# Mutations in a minibinder designed against LrpC

The target was the HTH-type transcriptional regulator LrpC.

Target sequence: MDVTDYRIIEILQKDGRISMKDLGKIVGLTSPAVSERVKRLEESGVIEGYKAIVNPDALGRVIKAFIHIALPSDKYELFLETARKDPRIVECHHITGDDCSLLKVIVKDMYELENVIDSIKSIGTTKTSVILSTPIQTKSIL

Starting binder sequence: PSEAERRRLDAAGDEEARGFRLQILGLVERGRLARSVAERQAAFDDLVALRAEIARRVAANPHINLAPPPLGFDPATNRLSVEIEVKAR

A model of the two together, with the target as the first chain:
Amino acid sequence: MDVTDYRIIEILQKDGRISMKDLGKIVGLTSPAVSERVKRLEESGVIEGYKAIVNPDALGRVIKAFIHIALPSDKYELFLETARKDPRIVECHHITGDDCSLLKVIVKDMYELENVIDSIKSIGTTKTSVILSTPIQTKSIL
Amino acid sequence: PSEAERRRLDAAGDEEARGFRLQILGLVERGRLARSVAERQAAFDDLVALRAEIARRVAANPHINLAPPPLGFDPATNRLSVEIEVKAR
Repeated sequence: MDVTDYRIIEILQKDGRISMKDLGKIVGLTSPAVSERVKRLEESGVIEGYKAIVNPDALGRVIKAFIHIALPSDKYELFLETARKDPRIVECHHITGDDCSLLKVIVKDMYELENVIDSIKSIGTTKTSVILSTPIQTKSIL
Repeated sequence: PSEAERRRLDAAGDEEARGFRLQILGLVERGRLARSVAERQAAFDDLVALRAEIARRVAANPHINLAPPPLGFDPATNRLSVEIEVKAR
């Protein structure tokens, strides 16, 4: 990757809907040239894709929490399938520590948060911390 | 006690624990929405009182599946800490 490729990645992280014409103007390339570079970054896996960033508060999902769950290894696959199906669980991480997974939950109210806790409490010991604020949202990587 | 009686006592204890969890979460919500340190302090003081009641109830009834939550509040930094633990049966 050269300086132009890094520049393209920086811009796309801020505006994933930028046209190839406008992107080319910024980095000093024609539309076909910058389009080929973007395609190569996608095909190599440097760019994994494009998604809308949604504001959960605008959808009424104003409660956010982290849940640690410590569970036996023989329940892990069942737990993971349960988490995949639950739209309230938006992230699931297997973290270092004794059989620990970290969930991020985004729900509409505290009743729904309690329902998530209740839905997994039989699988393992949970510890829930409610997010009070998010002063730093996801930043660009470069 | 019979298996059926134990399951019934566990189910009732789970329901009481759920009620306490909802009360904890309601006070956390009040703390989250607080517009001043004093308002957050008031929510924390109510959490402390609730924790004492939870501790008493759990001591009196081992079927209540809830640990009294660890709590903290630092008015100098306006930091509220509450962790809700649910132990697997």

All structures and effects reported here were computationally predicted, not measured.

1. Arg18→Glu, in the binder's first helix, made predicted binding much weaker than that of the starting design, the initial baseline. Arg18 had rested against target Glu114 and formed a salt bridge with it. Glutamate removed that pairing and put a second negative charge beside Glu114, so the loss probably reflected an attraction turning into a repulsion. The mutation was discarded.

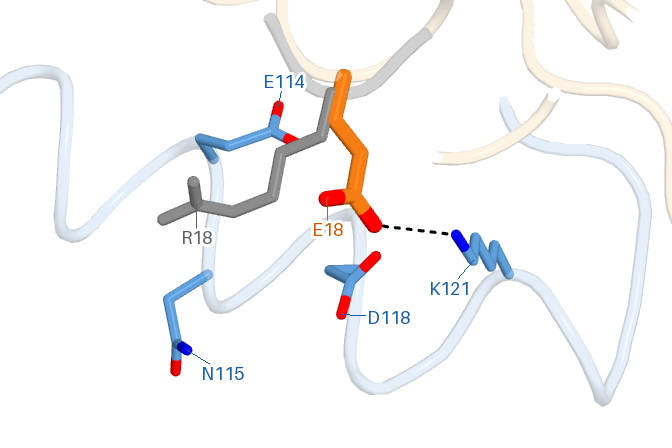
Binder Arg18→Glu, with the old side chain in gray, the new one in orange, and target Glu114, Asn115, Asp118 and Lys121 in blue. In every panel, a dashed line is a polar contact in that particular model; a bond that most other predictions lack is treated as absent in the text.

2. Ile84→Leu, in the binder's second strand, left predicted binding about the same. With either residue, the binder backbone formed a hydrogen bond to the backbone of Thr128 in a target strand. Such a bond does not involve the side chain, which may explain why two similar hydrophobic residues were interchangeable. The baseline kept Ile84.

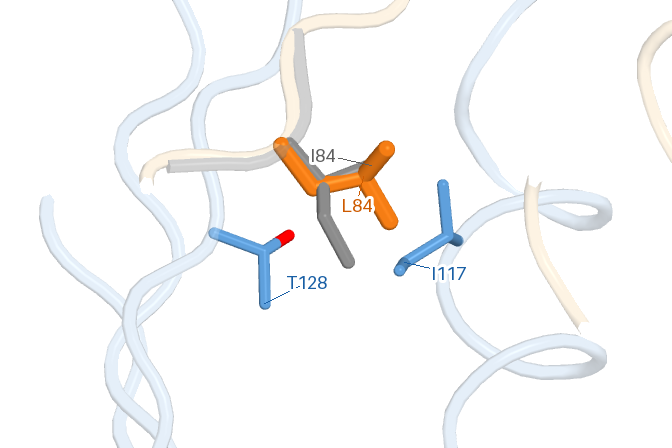
Binder Ile84→Leu, shown with target Ile117 and Thr128.

3. With Leu22→Ser in the first helix, the modelled interface deteriorated. Leucine had lain against target Tyr111 and Glu114, whereas the short, polar serine only grazed Glu114. Binder Arg18 gained a salt bridge to target Asp118, but this apparently did not make up for the lost packing against the target helix. Leu22 was retained.

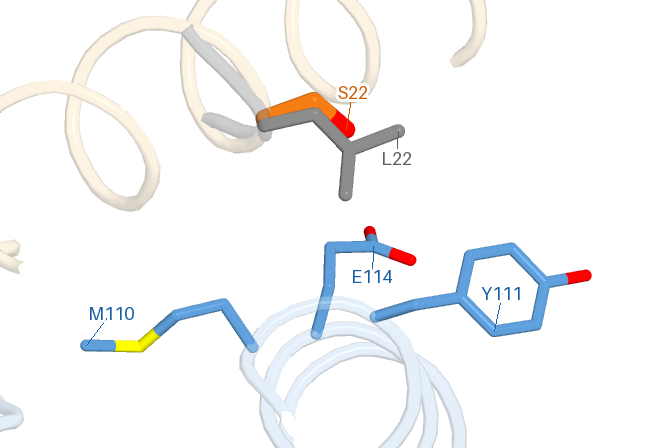
Binder Leu22→Ser beside target Met110, Tyr111 and Glu114.

4. Val28→Ala, further along the same binder helix, was expected to reduce affinity. Valine had made a nonpolar contact with target Val130, and alanine had no lasting contact with the target. Removing two methyl groups probably left the side chain too short to cover this hydrophobic spot. The candidate was set aside.

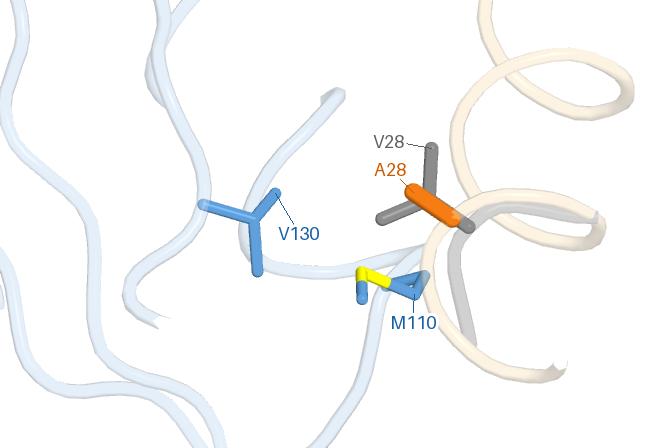
Binder Val28→Ala, with target Met110 and Val130.

5. Arg32→Ala, also in the first helix, gave much weaker predicted binding. Arginine had packed against Leu132 in a target loop, a residue that alanine scarcely reached. No salt bridge was involved, so the likely contribution of Arg32 was its long aliphatic stem, which can cover a hydrophobic neighbor while the charged tip stays in water. The baseline was unchanged.

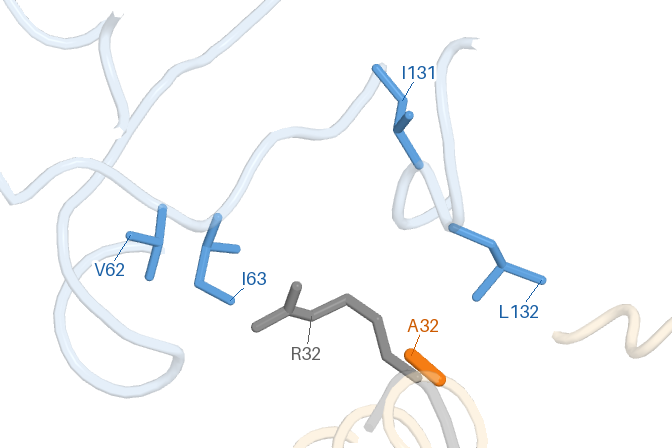
Binder Arg32→Ala near target Val62, Ile63, Ile131 and Leu132.

6. Val82→Asn, in the second strand, caused the modelled interface to deteriorate sharply. Valine had made only light contact with target Thr128 and Ser129, yet with asparagine the binder could no longer be placed on the target with confidence. Those light contacts did not account for so large an effect. One possibility is that valine, being hydrophobic and well suited to strands, supported the shape of the strand that pairs with the target. Val82 was kept.

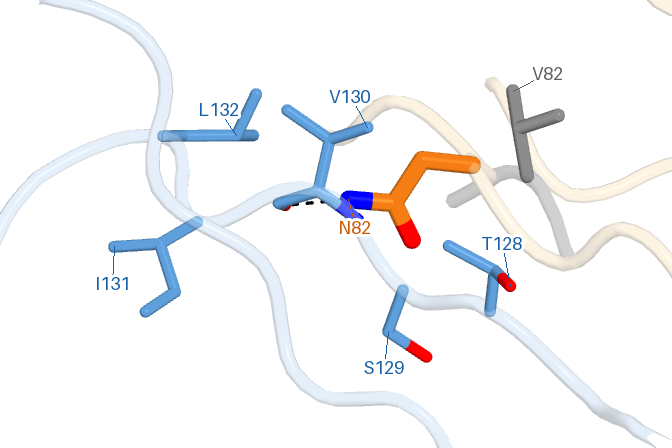
Binder Val82→Asn alongside target Thr128, Ser129, Val130, Ile131 and Leu132.

7. Gly26→Leu, in the first helix, made predicted binding stronger. Glycine had no consistent contact with the target, while leucine reached the edge of target Met110 and Tyr111. Binder Arg18 also gained packing and a salt bridge with target Asp118, and binder Arg21 shifted its packing from target Glu114 to Ile117. Because the direct contact was slight, some of the benefit may have come from these adjustments or from leucine's greater tendency to form a helix. This candidate became the baseline.

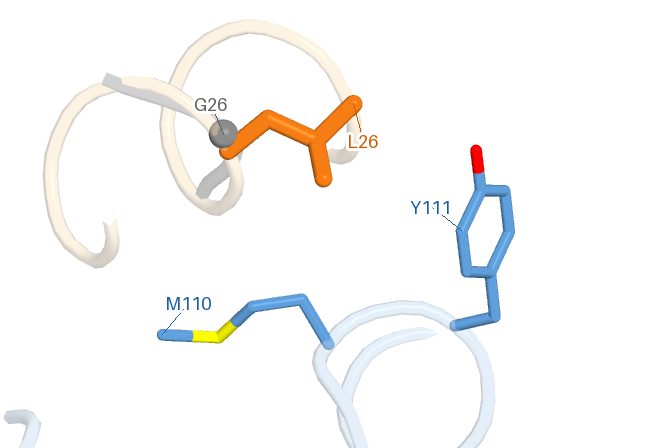
Binder Gly26→Leu, shown with target Met110 and Tyr111.

8. Val58→Ile, in the binder's second helix, had no appreciable effect on predicted affinity. Neither side chain engaged the target consistently, and the mutation added just one carbon to an already hydrophobic residue. A baseline hydrogen bond between binder Arg18 and target Asn115 disappeared without evident cost, suggesting that it mattered little. The mutation was not carried forward.

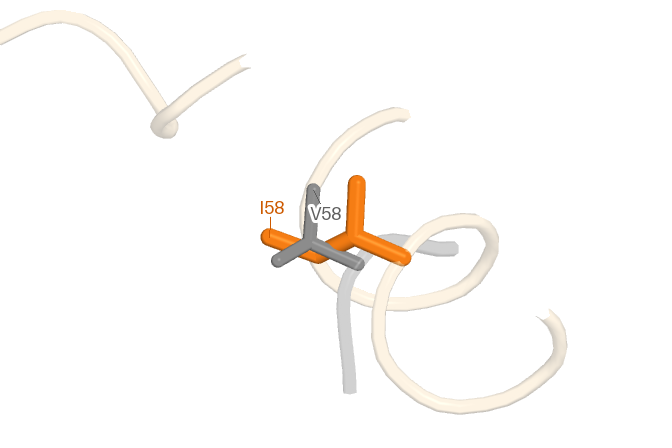
Binder Val58→Ile, with no target residue close enough to be drawn.

9. After Glu83→Trp in the second strand, predicted binding was essentially unchanged. Tryptophan lay against target Lys127, as glutamate had. Elsewhere, binder Arg18 lost its hydrogen bond to target Asn115, and binder Arg21 lost its packing against target Ile117. An acid can complement lysine's charge and an aromatic ring can cover its stem, which may be why such different residues performed alike. Glu83 stayed in the baseline.

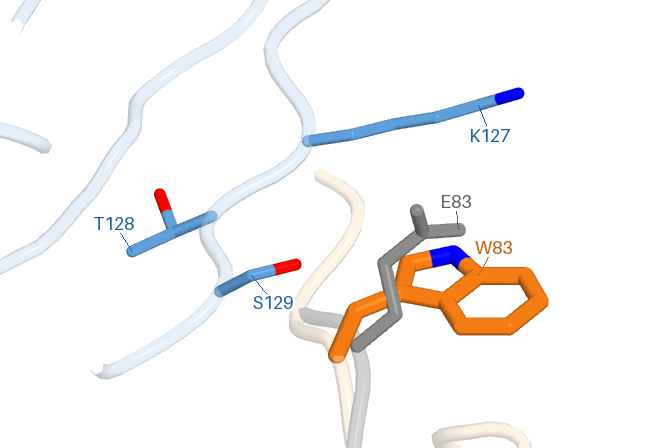
Binder Glu83→Trp beside target Lys127, Thr128 and Ser129.

10. Leu25→Lys, in the first helix, was expected to reduce affinity greatly. In the baseline, leucine sat among Met110, Leu113 and Glu114 of the target helix; with lysine, no reliable arrangement of the complex emerged. Although Glu114 offered an opposite charge nearby, the site was largely hydrophobic, and burying a charged amino group there was probably too costly. The candidate was rejected.

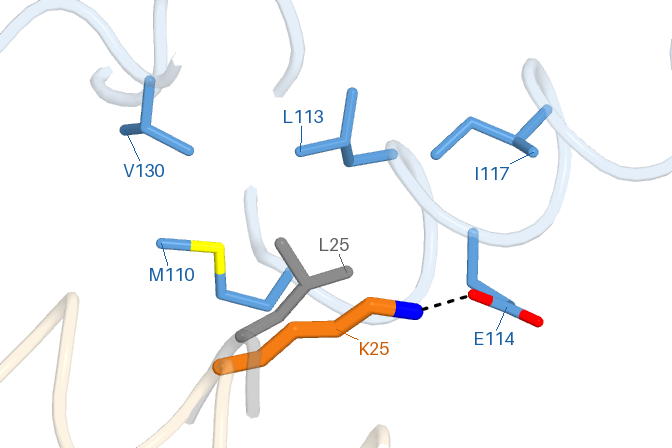
Binder Leu25→Lys, with target Met110, Leu113, Glu114, Ile117 and Val130.

11. Leu26→Tyr, in the first helix, weakened predicted binding. Tyrosine made fuller contact with target Met110 than leucine had, but binder Arg18 stopped packing against target Asp118, and binder Arg21 moved from target Ile117 back to Glu114. Several changes that had accompanied leucine were thus reversed, possibly because the larger ring altered how the two helices met. Closer contact at one position did not ensure a better interface overall, and Leu26 remained.

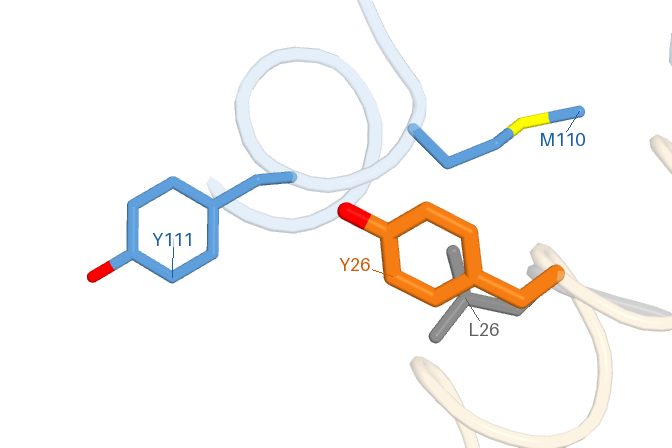
Binder Leu26→Tyr near target Met110 and Tyr111.

12. With Val82→Ser in the second strand, predicted binding was far weaker. Serine kept a faint contact with target Thr128 but not Ser129. Binder Arg18 lost its hydrogen bond to target Asn115, and binder Arg21 its packing with target Ile117, though the same losses had been tolerated in candidate 9. Together with the asparagine result, this suggested that position 82 needed a nonpolar, strand-favoring residue for reasons beyond direct contact with the target. The baseline kept valine.

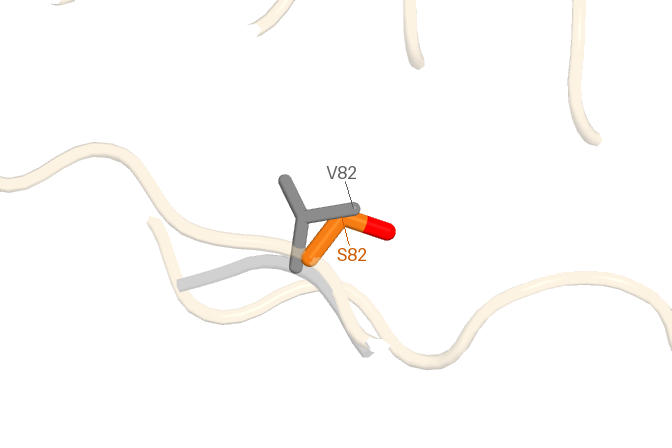
Binder Val82→Ser, with no target residue near enough to appear.

13. The modelled interface deteriorated with Leu22→Phe, in the first helix. Phenylalanine lay against target Tyr111 and Glu114 just as leucine had, so the contacts alone gave no explanation. Since the smaller, polar serine had also been unfavorable, the site seemed to prefer leucine's size and shape, with hydrophobicity alone being insufficient. The mutation was dropped.

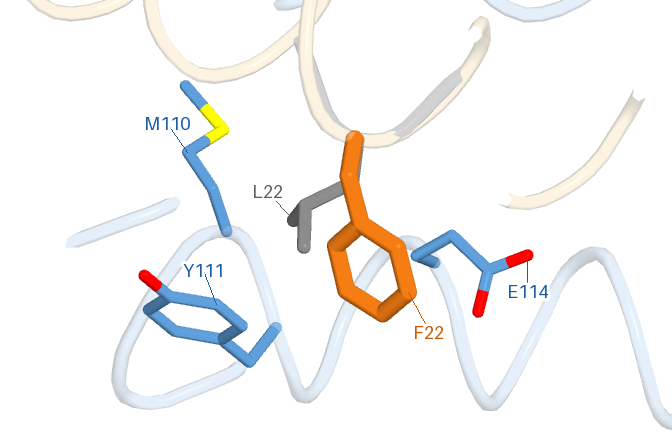
Binder Leu22→Phe, shown with target Met110, Tyr111 and Glu114.

14. Pro70→Asp/Glu85→Tyr, in the binder's first and second strands respectively, was expected to enhance affinity. Position 70 had no persistent target contact before or after. Glu85 had packed against target Thr125 and Lys127, whereas tyrosine packed against Lys127 alone, and the hydrogen bond from binder Arg18 to target Asn115 was lost. The aromatic ring may have covered the lysine stem more effectively, or removing proline may have relaxed the first strand. Neither mutation was tested alone, so the gain could not be assigned to either. Both entered the baseline.

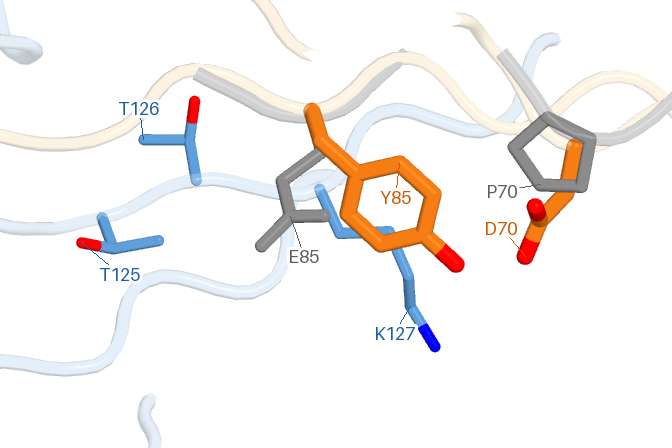
Binder Pro70→Asp/Glu85→Tyr, with target Thr125, Thr126 and Lys127.

15. Asp46→Glu, in the second helix, left the modelled interface about as favorable as before. Neither residue made sustained contact with the target, and the mutation preserved the negative charge while lengthening the side chain by one carbon. A neutral result was consistent with a conservative change outside the interface. Asp46 was retained.

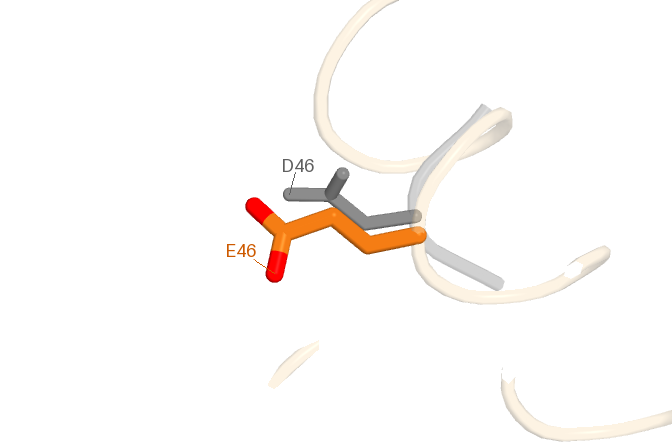
Binder Asp46→Glu, with no target residue within drawing range.

16. Arg21→Thr, in the first helix, improved the modelled interface. Arginine had formed salt bridges with target Glu114 and Asp118 and packed against target Ile117, but it also lay close to the positive charge of target Lys121. Threonine gave up those bridges and rested against Glu114, while binder Val86 gained contact with Ile117. Relief of the repulsion, together with room for the binder strand to pack against the target helix, plausibly outweighed the lost ion pairs. The mutation was adopted.

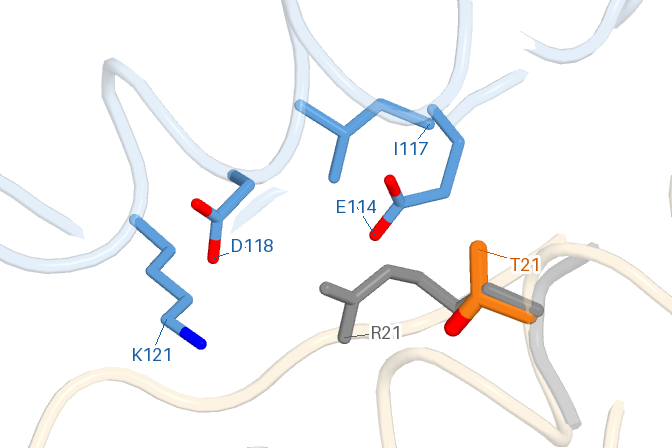
Binder Arg21→Thr beside target Glu114, Ile117, Asp118 and Lys121.

Candidate 16 was the best design overall. It carried Arg21→Thr/Gly26→Leu/Pro70→Asp/Glu85→Tyr, its interface was modelled with confidence, and its predicted binding was much stronger than that of the starting design.

Final binder sequence: PSEAERRRLDAAGDEEARGFTLQILLLVERGRLARSVAERQAAFDDLVALRAEIARRVAANPHINLAPPDLGFDPATNRLSVEIYVKAR

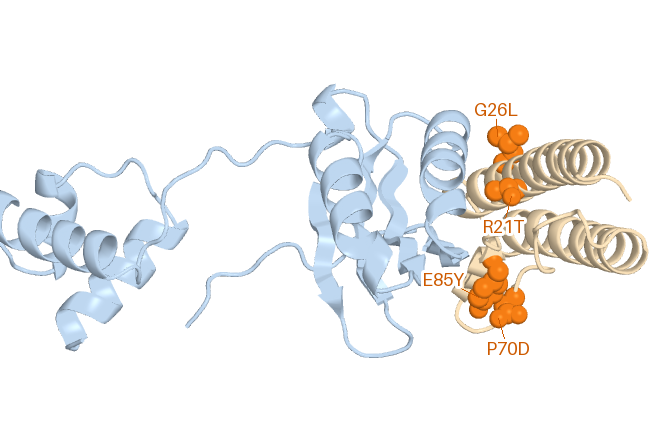
The final complex, with the target in pale blue, the binder in pale orange and the side chains that differ from the start as orange spheres.

Overall, the predictions favored a binder that met LrpC with one helix and one strand. On the binder helix, they favored arginine at 18, paired with target Glu114 and Asp118, and medium-sized aliphatic residues in the following turns: Leu22 against target Tyr111 and Glu114, Leu25 against target Met110, Leu113 and Glu114, and Val28 against target Val130. Binder Glu29 also contacted Met110 but was never varied, while the long side chain of binder Arg32 covered target Leu132. Leucine was preferred to glycine or tyrosine at binder position 26, and the small, neutral threonine to arginine at 21.

On the binder strand, the favored design used backbone hydrogen bonds from Ile84, Val86 and Ala88 to target Thr128, Thr126 and Thr125, respectively, with Val86 also packing against target Ile117 and Lys121. Binder position 84 accepted isoleucine or leucine, and 83 accepted glutamate or tryptophan, although Glu83 formed a salt bridge with target Lys127 in the final model. Binder Tyr85 lay against the same lysine but was supported only in combination with Asp70.

The predictions argued against an acid at binder position 18, a buried charge at 25, serine or a bulky ring at 22, shortening 28 or 32 to alanine, and polar replacements for Val82. They also suggested that salt bridges to the acidic target helix were not always worth keeping when the binder's positive charge came close to target Lys121.